# Editing a minibinder against a Lacticaseibacillus DUF2383 domain-containing protein

Target sequence: MIMAKMNKTQMKLMHYAQLINLIMDDTEAEQDQMSPKFDALKQALLDGTMGEFDTDTYAKTIASFQDGTDHYAGMLEKLQAAKVPAKLMGNHKLLTQAFADFQKGCQDMVDSLHDSPAQFDESAFSMAEADQDAASSRLMKYIQKISAMMG

Starting binder: MSEELEKLMREVEEAAKKLGGSAWYWIFYLQMAAVAVLAAAGSSDEEIREKLERWKRKFERRLQ

Predicted complex (target, then binder):
């Protein structure tokens, strides 16, 4: 690695890349934590066995999803507060809006679980999943544009 | 980026596509964009390869 001299613009770009890497790493970690619980809910939905879902496990799933959703809200605050290189500002704004929509979809999904398996709202759960999917497609689009501009 | 890393990236892409669903699609593209950002931040090819291998294993496990 070369210890390069960097001007203000290059330092700003490096700090921005570090923020994006932090968000990617945190997102991966949250998805790794939540994925097995999400899979269990999807299987119960597909099998028609949600009413038989263990209530203690369901409560832990709600707590896990809420913790992850709150972590995403913290990441959104970091995106909103970011010092953004001028050439990236347009795509960063769109990225931030998509992340906000993703985080809202996550919260809507938590809300669809209510307090117990008997209260599970399938329509709301499915809509929240669709909202997350739509937002994530836009997230990827704008991250790819930002990445191309950095390379 | 080396030819071996490009091949590995395509393998990760294929695995993600087989899972279907836009959530898995989102994870794949997010991880690919992270590779490009990590390269800009000075990560070594080995660090990038390790991350791609981890993602490939995750997707392959879910296919089984």
């Amino acid at each position: 690695m070369i210890m390069a001299k960097m001007n203000k613009t290059q330092m700003k770009l490096m700090h921005y890349a570090q923020l994006i890497n932090l968000i990617m790493d945190d997102t991966e970690a949250e998805q790794d934590q939540m994925s097995p619980k999400f899979d269990a809910l999807k299987q119960a939905l597909l099998d028609g066995t949600m009413g038989e879902f263990d209530t203690d496990t369901y409560a832990k799933t709600i707590a896990s999803f809420q913790d992850g959703t709150d972590h995403y809200a913290g990441m959104l605050e970091k995106l909103q507060a970011a010092k953004v290189p001028a050439k990236l500002m347009g795509n960063h704004k769109l990225l931030t809006q998509a992340f906000a929509d993703f985080q809202k979809g996550c919260q809507d999904m938590v809300d669809s679980l209510h307090d117990s398996p008997a209260q599970f709202d399938e329509s709301a759960f499915s809509m929240a999943e669709a909202d997350q999917d739509a937002a994530s497609s836009r997230l990827m689009k704008y991250i790819q544009k930002i990445s191309a501009m950095m390379g | 980026m080396s030819e071996e890393l490009e091949k590995l990236m395509r393998e990760v892409e294929e695995a993600a596509k087989k899972l279907g669903g836009s959530a898995w699609y989102w994870i794949f593209y997010l991880q690919m964009a992270a590779v490009a950002v990590l390269a800009a931040a000075g990560s070594s090819d080995e660090e990038i390869r390790e991350k791609l291998e981890r993602w490939k294993r995750k997707f392959e496990r879910r296919l089984q």

Every structure and every verdict on binding here is a prediction from a computer model, and none has been measured.

## Helix 2 and the target surface around E28 and M140

Q: Step 1 applies I27→L/Q31→K to the binder's helix 2. The model cannot place the starting binder reliably, so the old contacts are unknown. How does the variant compare?

A: It scores about level with the start, which remains the parent, the best design so far and the base for the next edits. L27 rests against target T27 and Q31. Binder K31 lies along target M24 and E28, with a hydrogen bond to the M24 backbone and a salt bridge to E28. These plausible contacts bring no clear gain.

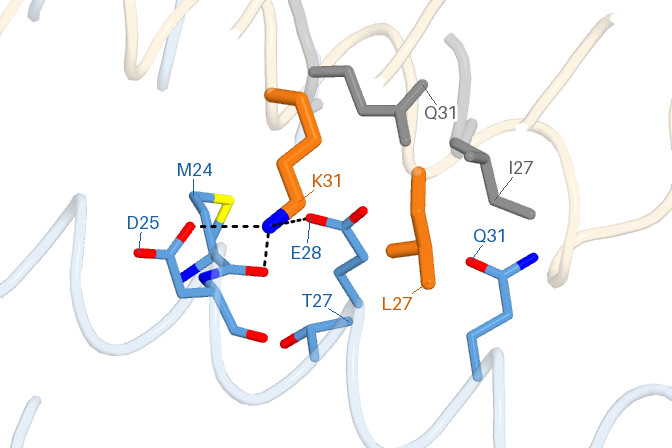
I27→L/Q31→K near target M24, T27, E28 and Q31, with old side chains gray, new ones orange and target residues blue. The close-ups each come from a single predicted structure, whose polar contacts are dashed; the description keeps to bonds found in a majority of the models.

Q: Step 2 makes Y29→W/R62→H, in helices 2 and 3, again with no dependable view of the old contacts. What happens?

A: The variant is about as likely to bind as the parent, by the model, and is set aside. W29 leans on target M140, while H62 finds no lasting partner. Aromatic rings generally pair well with methionine, but no benefit shows here.

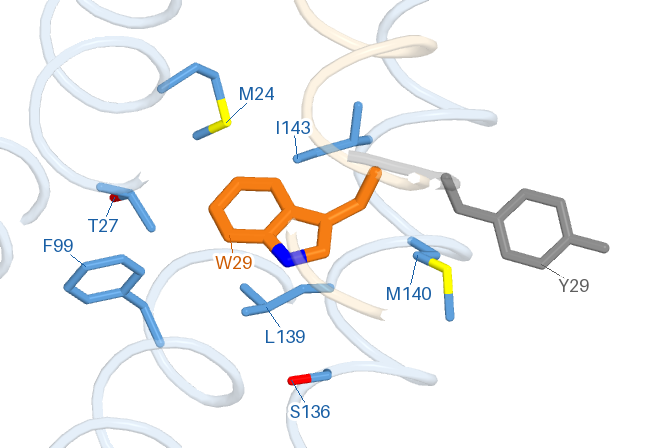
Y29→W with target S136, L139, M140 and I143.

Q: Step 3 puts two lysines into helix 2 of the same uncertainly placed parent: A23→K/Y29→K. How does it fare?

A: It scores above the parent and replaces it. K23 only grazes target S35, and K29 lies against target M140, presumably using the hydrocarbon part of its side chain. The added positive charge may suit a target face with several acidic residues, although neither lysine forms a salt bridge. The two edits cannot be credited separately.

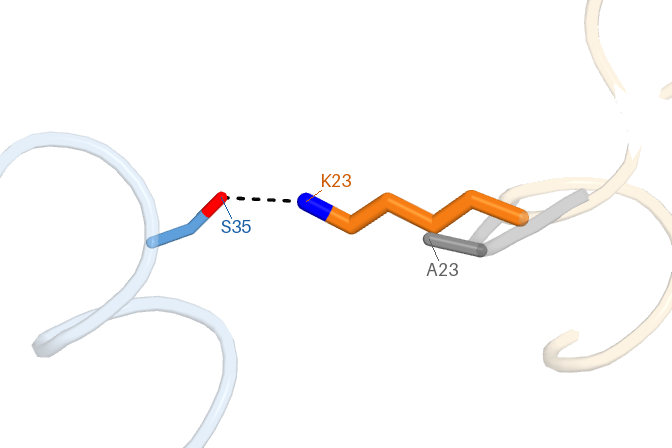
A23→K near target S35, with the old binder laid onto the new pose.

## Helix 2 along target A17 to E28 and M150

Q: Step 4 is K29→L/L38→Y, both in helix 2. In the parent, K29 touches target M140, and L38 nestles against target A17, Q18 and N21. What follows?

A: The variant falls far below the parent, and the model loses any reliable placement for it. Tyrosine may be too bulky for the leucine's site, or the lost charge at position 29 may matter.

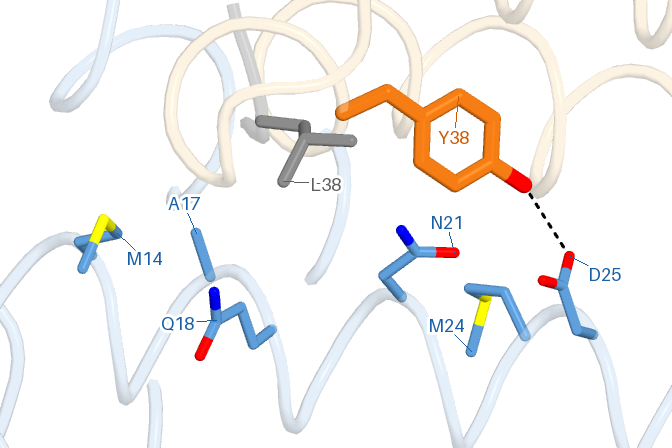
L38→Y among target M14, A17, Q18 and N21.

Q: Binder Q31 packs against target M24 and hydrogen-bonds to its backbone, while binder R62 forms a salt bridge with target D32. What does step 5, Q31→K/R62→K, do?

A: The predicted chance of binding hardly moves, and the parent stays. K31 still touches M24 and forms salt bridges with target D25 and E28, but K62 has no stable contact. Elsewhere, binder A34 gains packing against target N21, binder K51 loses its hydrogen bond to N21, and binder W55 leaves E28. The gains and losses may cancel.

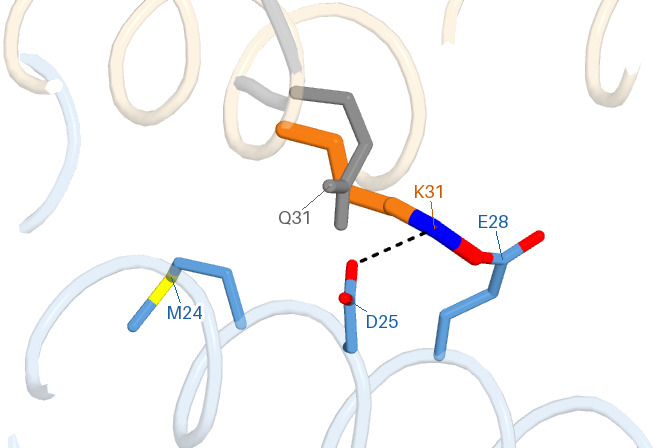
Q31→K beside target M24, D25 and E28.

Q: Step 6 changes two helix 2 alanines, A34→M/A40→S. A34 sits against target M24 and makes a backbone hydrogen bond to target N21, and A40 touches target M150. What is the result?

A: Binding is far less likely, by the model, and no trustworthy complex emerges. Methionine could crowd a place where the helices approach closely, and polar serine could be a poor neighbor for M150. Either or both may be responsible.

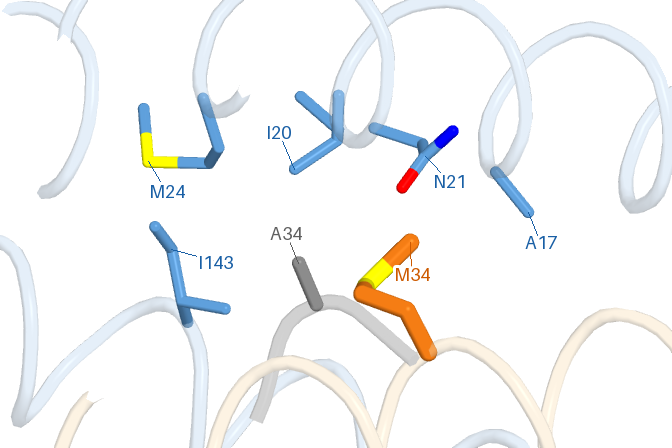
A34→M with target I20, N21, M24 and I143.

Q: Step 7 makes A40→V alone, at the alanine that meets target M150. Where does valine land?

A: It scores below the parent, with a placement too uncertain to show contacts. As the only edit, it carries the blame. Valine branches close to the backbone, making it wider than alanine and less favorable in a helix, and either property could explain the drop.

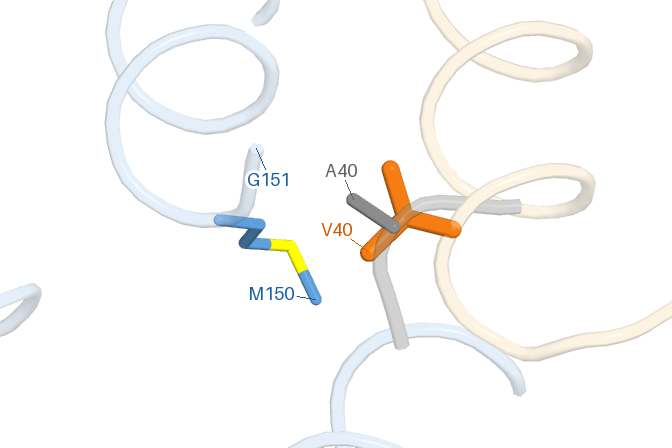
A40→V near target M150 and G151.

## Around the acidic patch at target D25, E28 and D32

Q: Step 8 edits helix 3 with W55→K/R62→H. W55 rests on target E28, and R62 pairs with target D32. How does the model respond?

A: It rates the two designs about equally, so the parent is kept. K55 touches E28 and forms salt bridges with target D25 and E28, and binder Q31 gains a hydrogen bond to E28. H62 holds no steady contact. The new charge pairs may simply make up for the lost one.

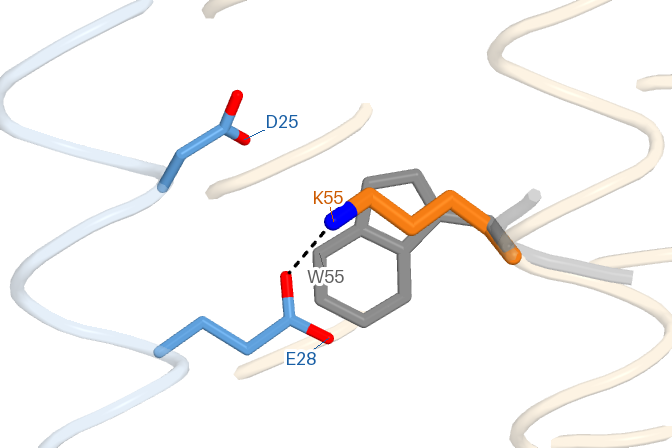
W55→K with target D25 and E28.

Q: Step 9 is K23→Q/Q31→R. Binder K23 brushes target S35, and binder Q31 packs against target M24 and bonds to its backbone. What comes of the exchange?

A: The variant is less likely to bind, by the model. Q23 has no persistent contact, R31 touches M24 and forms a salt bridge with target D25, and binder K51 loses its hydrogen bond to target N21. Lost hydrogen bonds or the missing charge at position 23 may outweigh the new bridge.

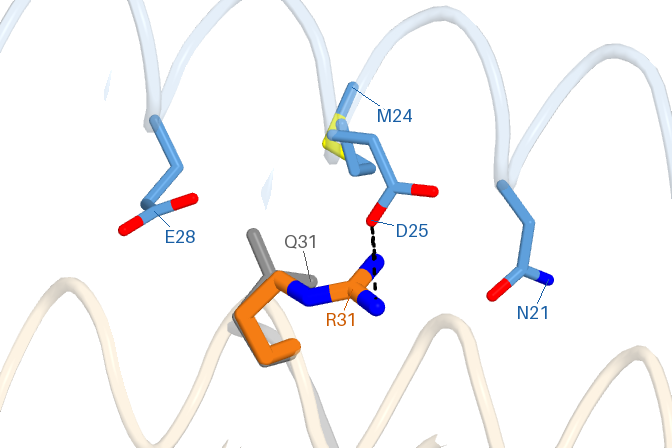
Q31→R among target N21, M24, D25 and E28.

Q: Step 10, Q31→Y/K58→M, replaces the same glutamine at target M24 and a helix 3 lysine that forms a salt bridge with target E28. How does this pair do?

A: It scores far below the parent, and its position on the target becomes uncertain. Methionine cannot keep the salt bridge, and a rigid tyrosine ring may fit poorly beside the acidic residues. The step does not separate these explanations.

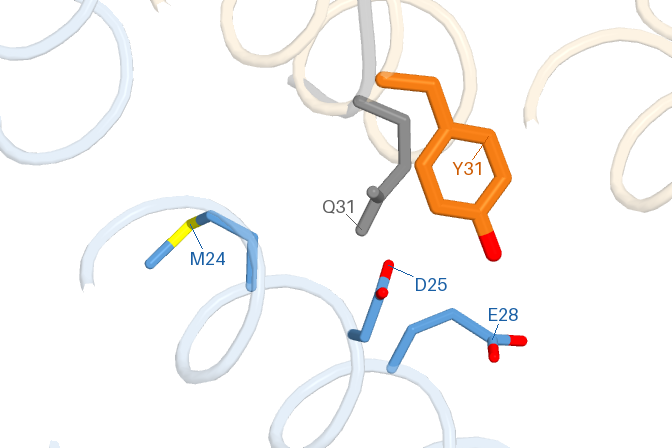
Q31→Y near target M24, D25 and E28, with the variant laid onto the parent's pose.

## The two ends of helix 2 and the adjoining loop

Q: Step 11 makes Q31→V/L38→I. Binder Q31 contacts target M24, and L38 fits against target A17, Q18 and N21. What is the prediction?

A: By the model, this variant is much less likely to bind, and it has no convincing docked arrangement. Valine lacks glutamine's hydrogen-bonding group. Both new residues also branch next to the backbone, which may disturb the helix or its fit, even though isoleucine matches leucine in size.

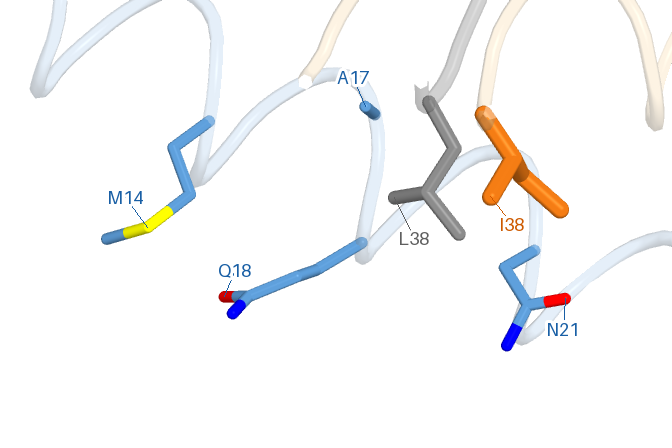
L38→I beside target M14, A17, Q18 and N21.

Q: In the loop after helix 2, binder G42 just reaches target M14. What does step 12, G42→F, bring?

A: The design scores below the parent. F42 does pack against M14, and new polar links join binder Q31 and R54 to target E28, and binder R62 to target D39. However, binder A34 loses its backbone hydrogen bond to target N21, L38 leaves target Q18, and A41 leaves M14. The ring may win its own contact by shifting the neighboring helix.

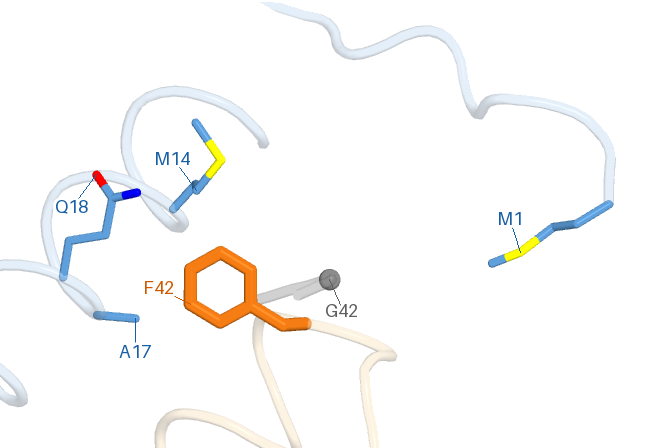
G42→F near target M14, A17 and Q18.

Q: Step 13 makes W26→K early in helix 2, where the tryptophan lies against target M140. How does lysine compare?

A: The variant is more likely to bind, by the model, and becomes the parent. K26 has no steady target contact in this structure, so direct contacts do not explain the gain. Longer-range attraction to the target's acidic residues is one possibility, and relief from an awkwardly large ring is another.

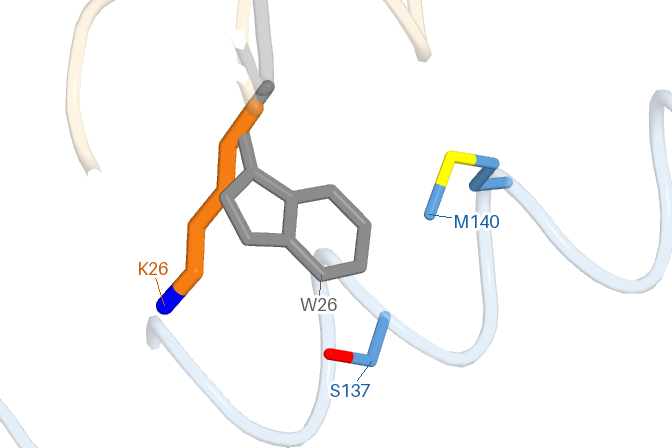
W26→K with target S137 and M140.

Q: Step 14 applies L38→I/R62→Y to this parent, in which L38 still meets target A17, Q18 and N21, and R62 pairs with target D32. What happens?

A: The score drops far below the parent's, and the model cannot settle on a complex. Tyrosine removes the salt bridge, but steps 5 and 8 lose that bridge with little net effect. Suspicion therefore falls on L38→I, shared with step 11, although neither step tests it alone.

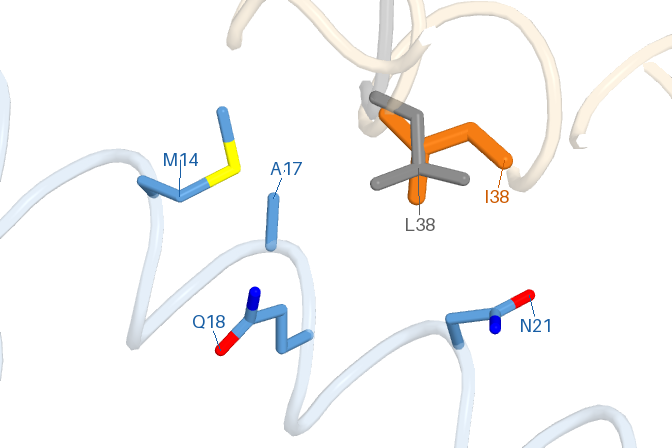
L38→I shown with target M14, A17, Q18 and N21.

Q: Step 15 is K23→H/L38→V. In the current parent, K23 hydrogen-bonds to target S35, and L38 covers target A17, Q18 and N21. Where does the variant stand?

A: It scores far below the parent. H23 makes only glancing contact with target Q31, and V38 reaches only N21. Binder A34 loses its backbone hydrogen bond to N21, while binder K58 gains a salt bridge to target D32. Valine seems too short to fill the leucine's place, though the edit at position 23 may contribute.

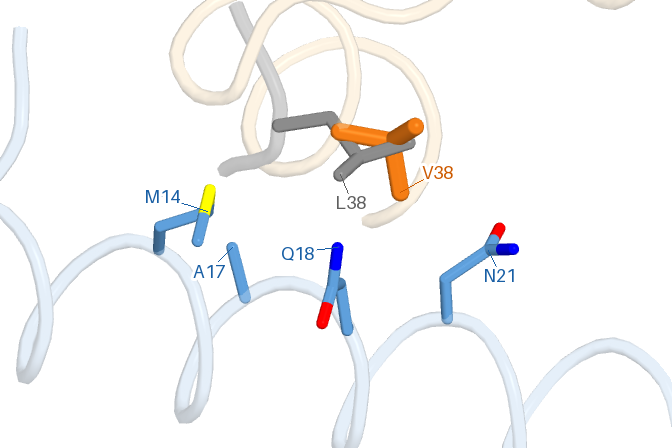
L38→V near target M14, A17, Q18 and N21.

## The start and middle of helix 2

Q: Step 16 makes S22→R/Q31→K. S22, early in helix 2, has no regular target partner, while binder Q31 touches target M24 and bonds to its backbone. What is the outcome?

A: The variant scores above the parent, and both edits are carried forward. R22 also lacks a steady contact, and K31 packs against target E28 in a salt bridge. Binder K23 now meets target F38 and hydrogen-bonds to target Q132. Binder W24 gains a hydrogen bond to E28, as binder W55 and K58 let go of it.

The added charge may help seat the start of helix 2. Still, Q31→K brings no net gain in steps 1 and 5, so this result could depend on R22, on the changed parent, or on the combination.

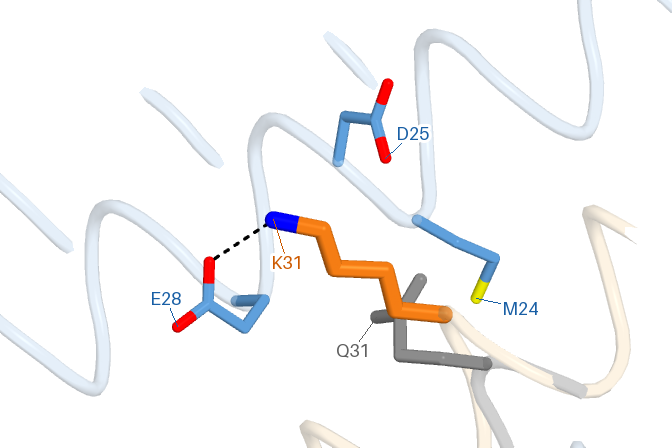
Q31→K with target M24, D25 and E28.

Q: Step 17 is A33→M/A34→L, in the middle of helix 2. A33 lies against target M140 and I143, and A34 against target I20, N21 and M24. How do larger hydrophobic residues fare?

A: The design is far less likely to bind, by the model, and cannot be placed with confidence. Although the surroundings are mostly hydrophobic, the alanines probably fill the available room already, so longer side chains would push the helices apart.

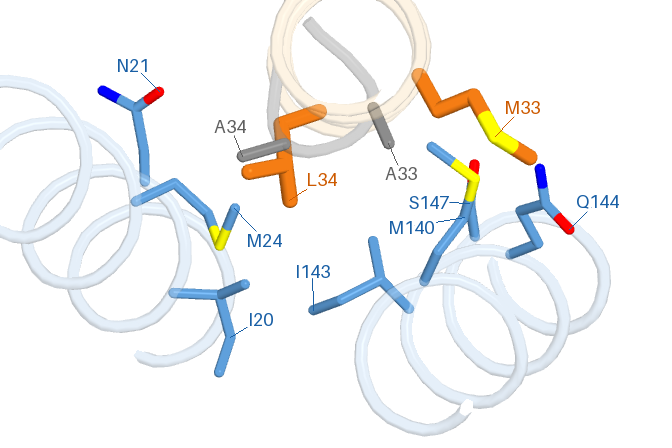
A33→M/A34→L among target I20, N21, M24, M140 and I143.

Q: Step 18, A33→L/L38→V, enlarges the residue facing target M140 and I143 and shrinks the one facing target A17, Q18 and N21. What results?

A: This variant scores far below the parent and yields no reliable contacts. Crowding at position 33 and underfilling at position 38 would both agree with earlier steps, but their shares are unknown.

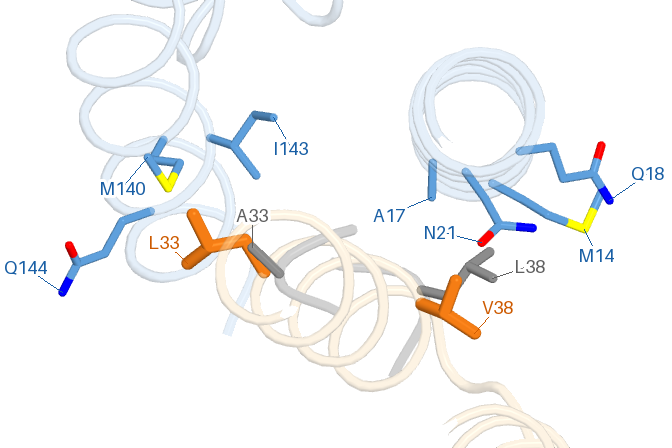
A33→L/L38→V with target A17, Q18, N21, M140 and I143.

## The whole interface

The best design is the one from step 16, carrying S22→R/A23→K/W26→K/Y29→K/Q31→K. It is far more likely to bind than the start, by the model, and its interface is predicted with confidence.

Final binder: MSEELEKLMREVEEAAKKLGGRKWYKIFKLKMAAVAVLAAAGSSDEEIREKLERWKRKFERRLQ

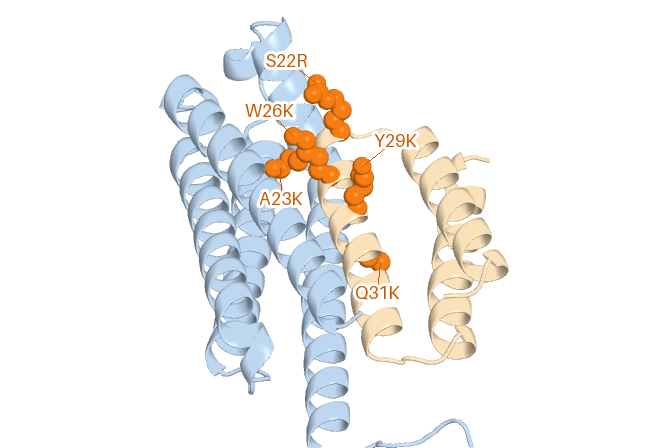
The whole final complex, with the target pale blue, the binder pale orange and the side chains that differ from the start as orange spheres.

The predictions favor a closely fitted hydrophobic face on binder helix 2. I27 meets target T27, E28, Q31 and F102, L30 meets target M24, L139 and M140, and V37 meets target A17, I146, S147 and M150. Alanine is favored at binder positions 33, 34 and 40, and A41 adds a contact with target M14. Leucine is favored at position 38, against target A17, Q18 and N21. Every variant altered at 33, 34 or 38 scores far below its parent, though always with a second edit present. Positions 30, 37 and 41 are untested.

Around that face, the predictions favor flexible, positively charged side chains. In the final model, binder K26, K31, K51 and R62 form salt bridges with target D133, E28, D25 and D32, respectively. Binder K23 engages target F38 and Q132, and binder W24 and F28 both lie against target E28. Every retained edit adds positive charge, yet a new salt bridge does not guarantee a gain, and the helix 3 contacts at positions 55 and 62 appear open to some exchange.

The predictions argue against enlarging the alanines at 33, 34 and 40, replacing L38 with a shorter, differently branched or aromatic residue, and putting phenylalanine in place of loop G42. They favor keeping the snug hydrophobic fit and adding positive charge around it.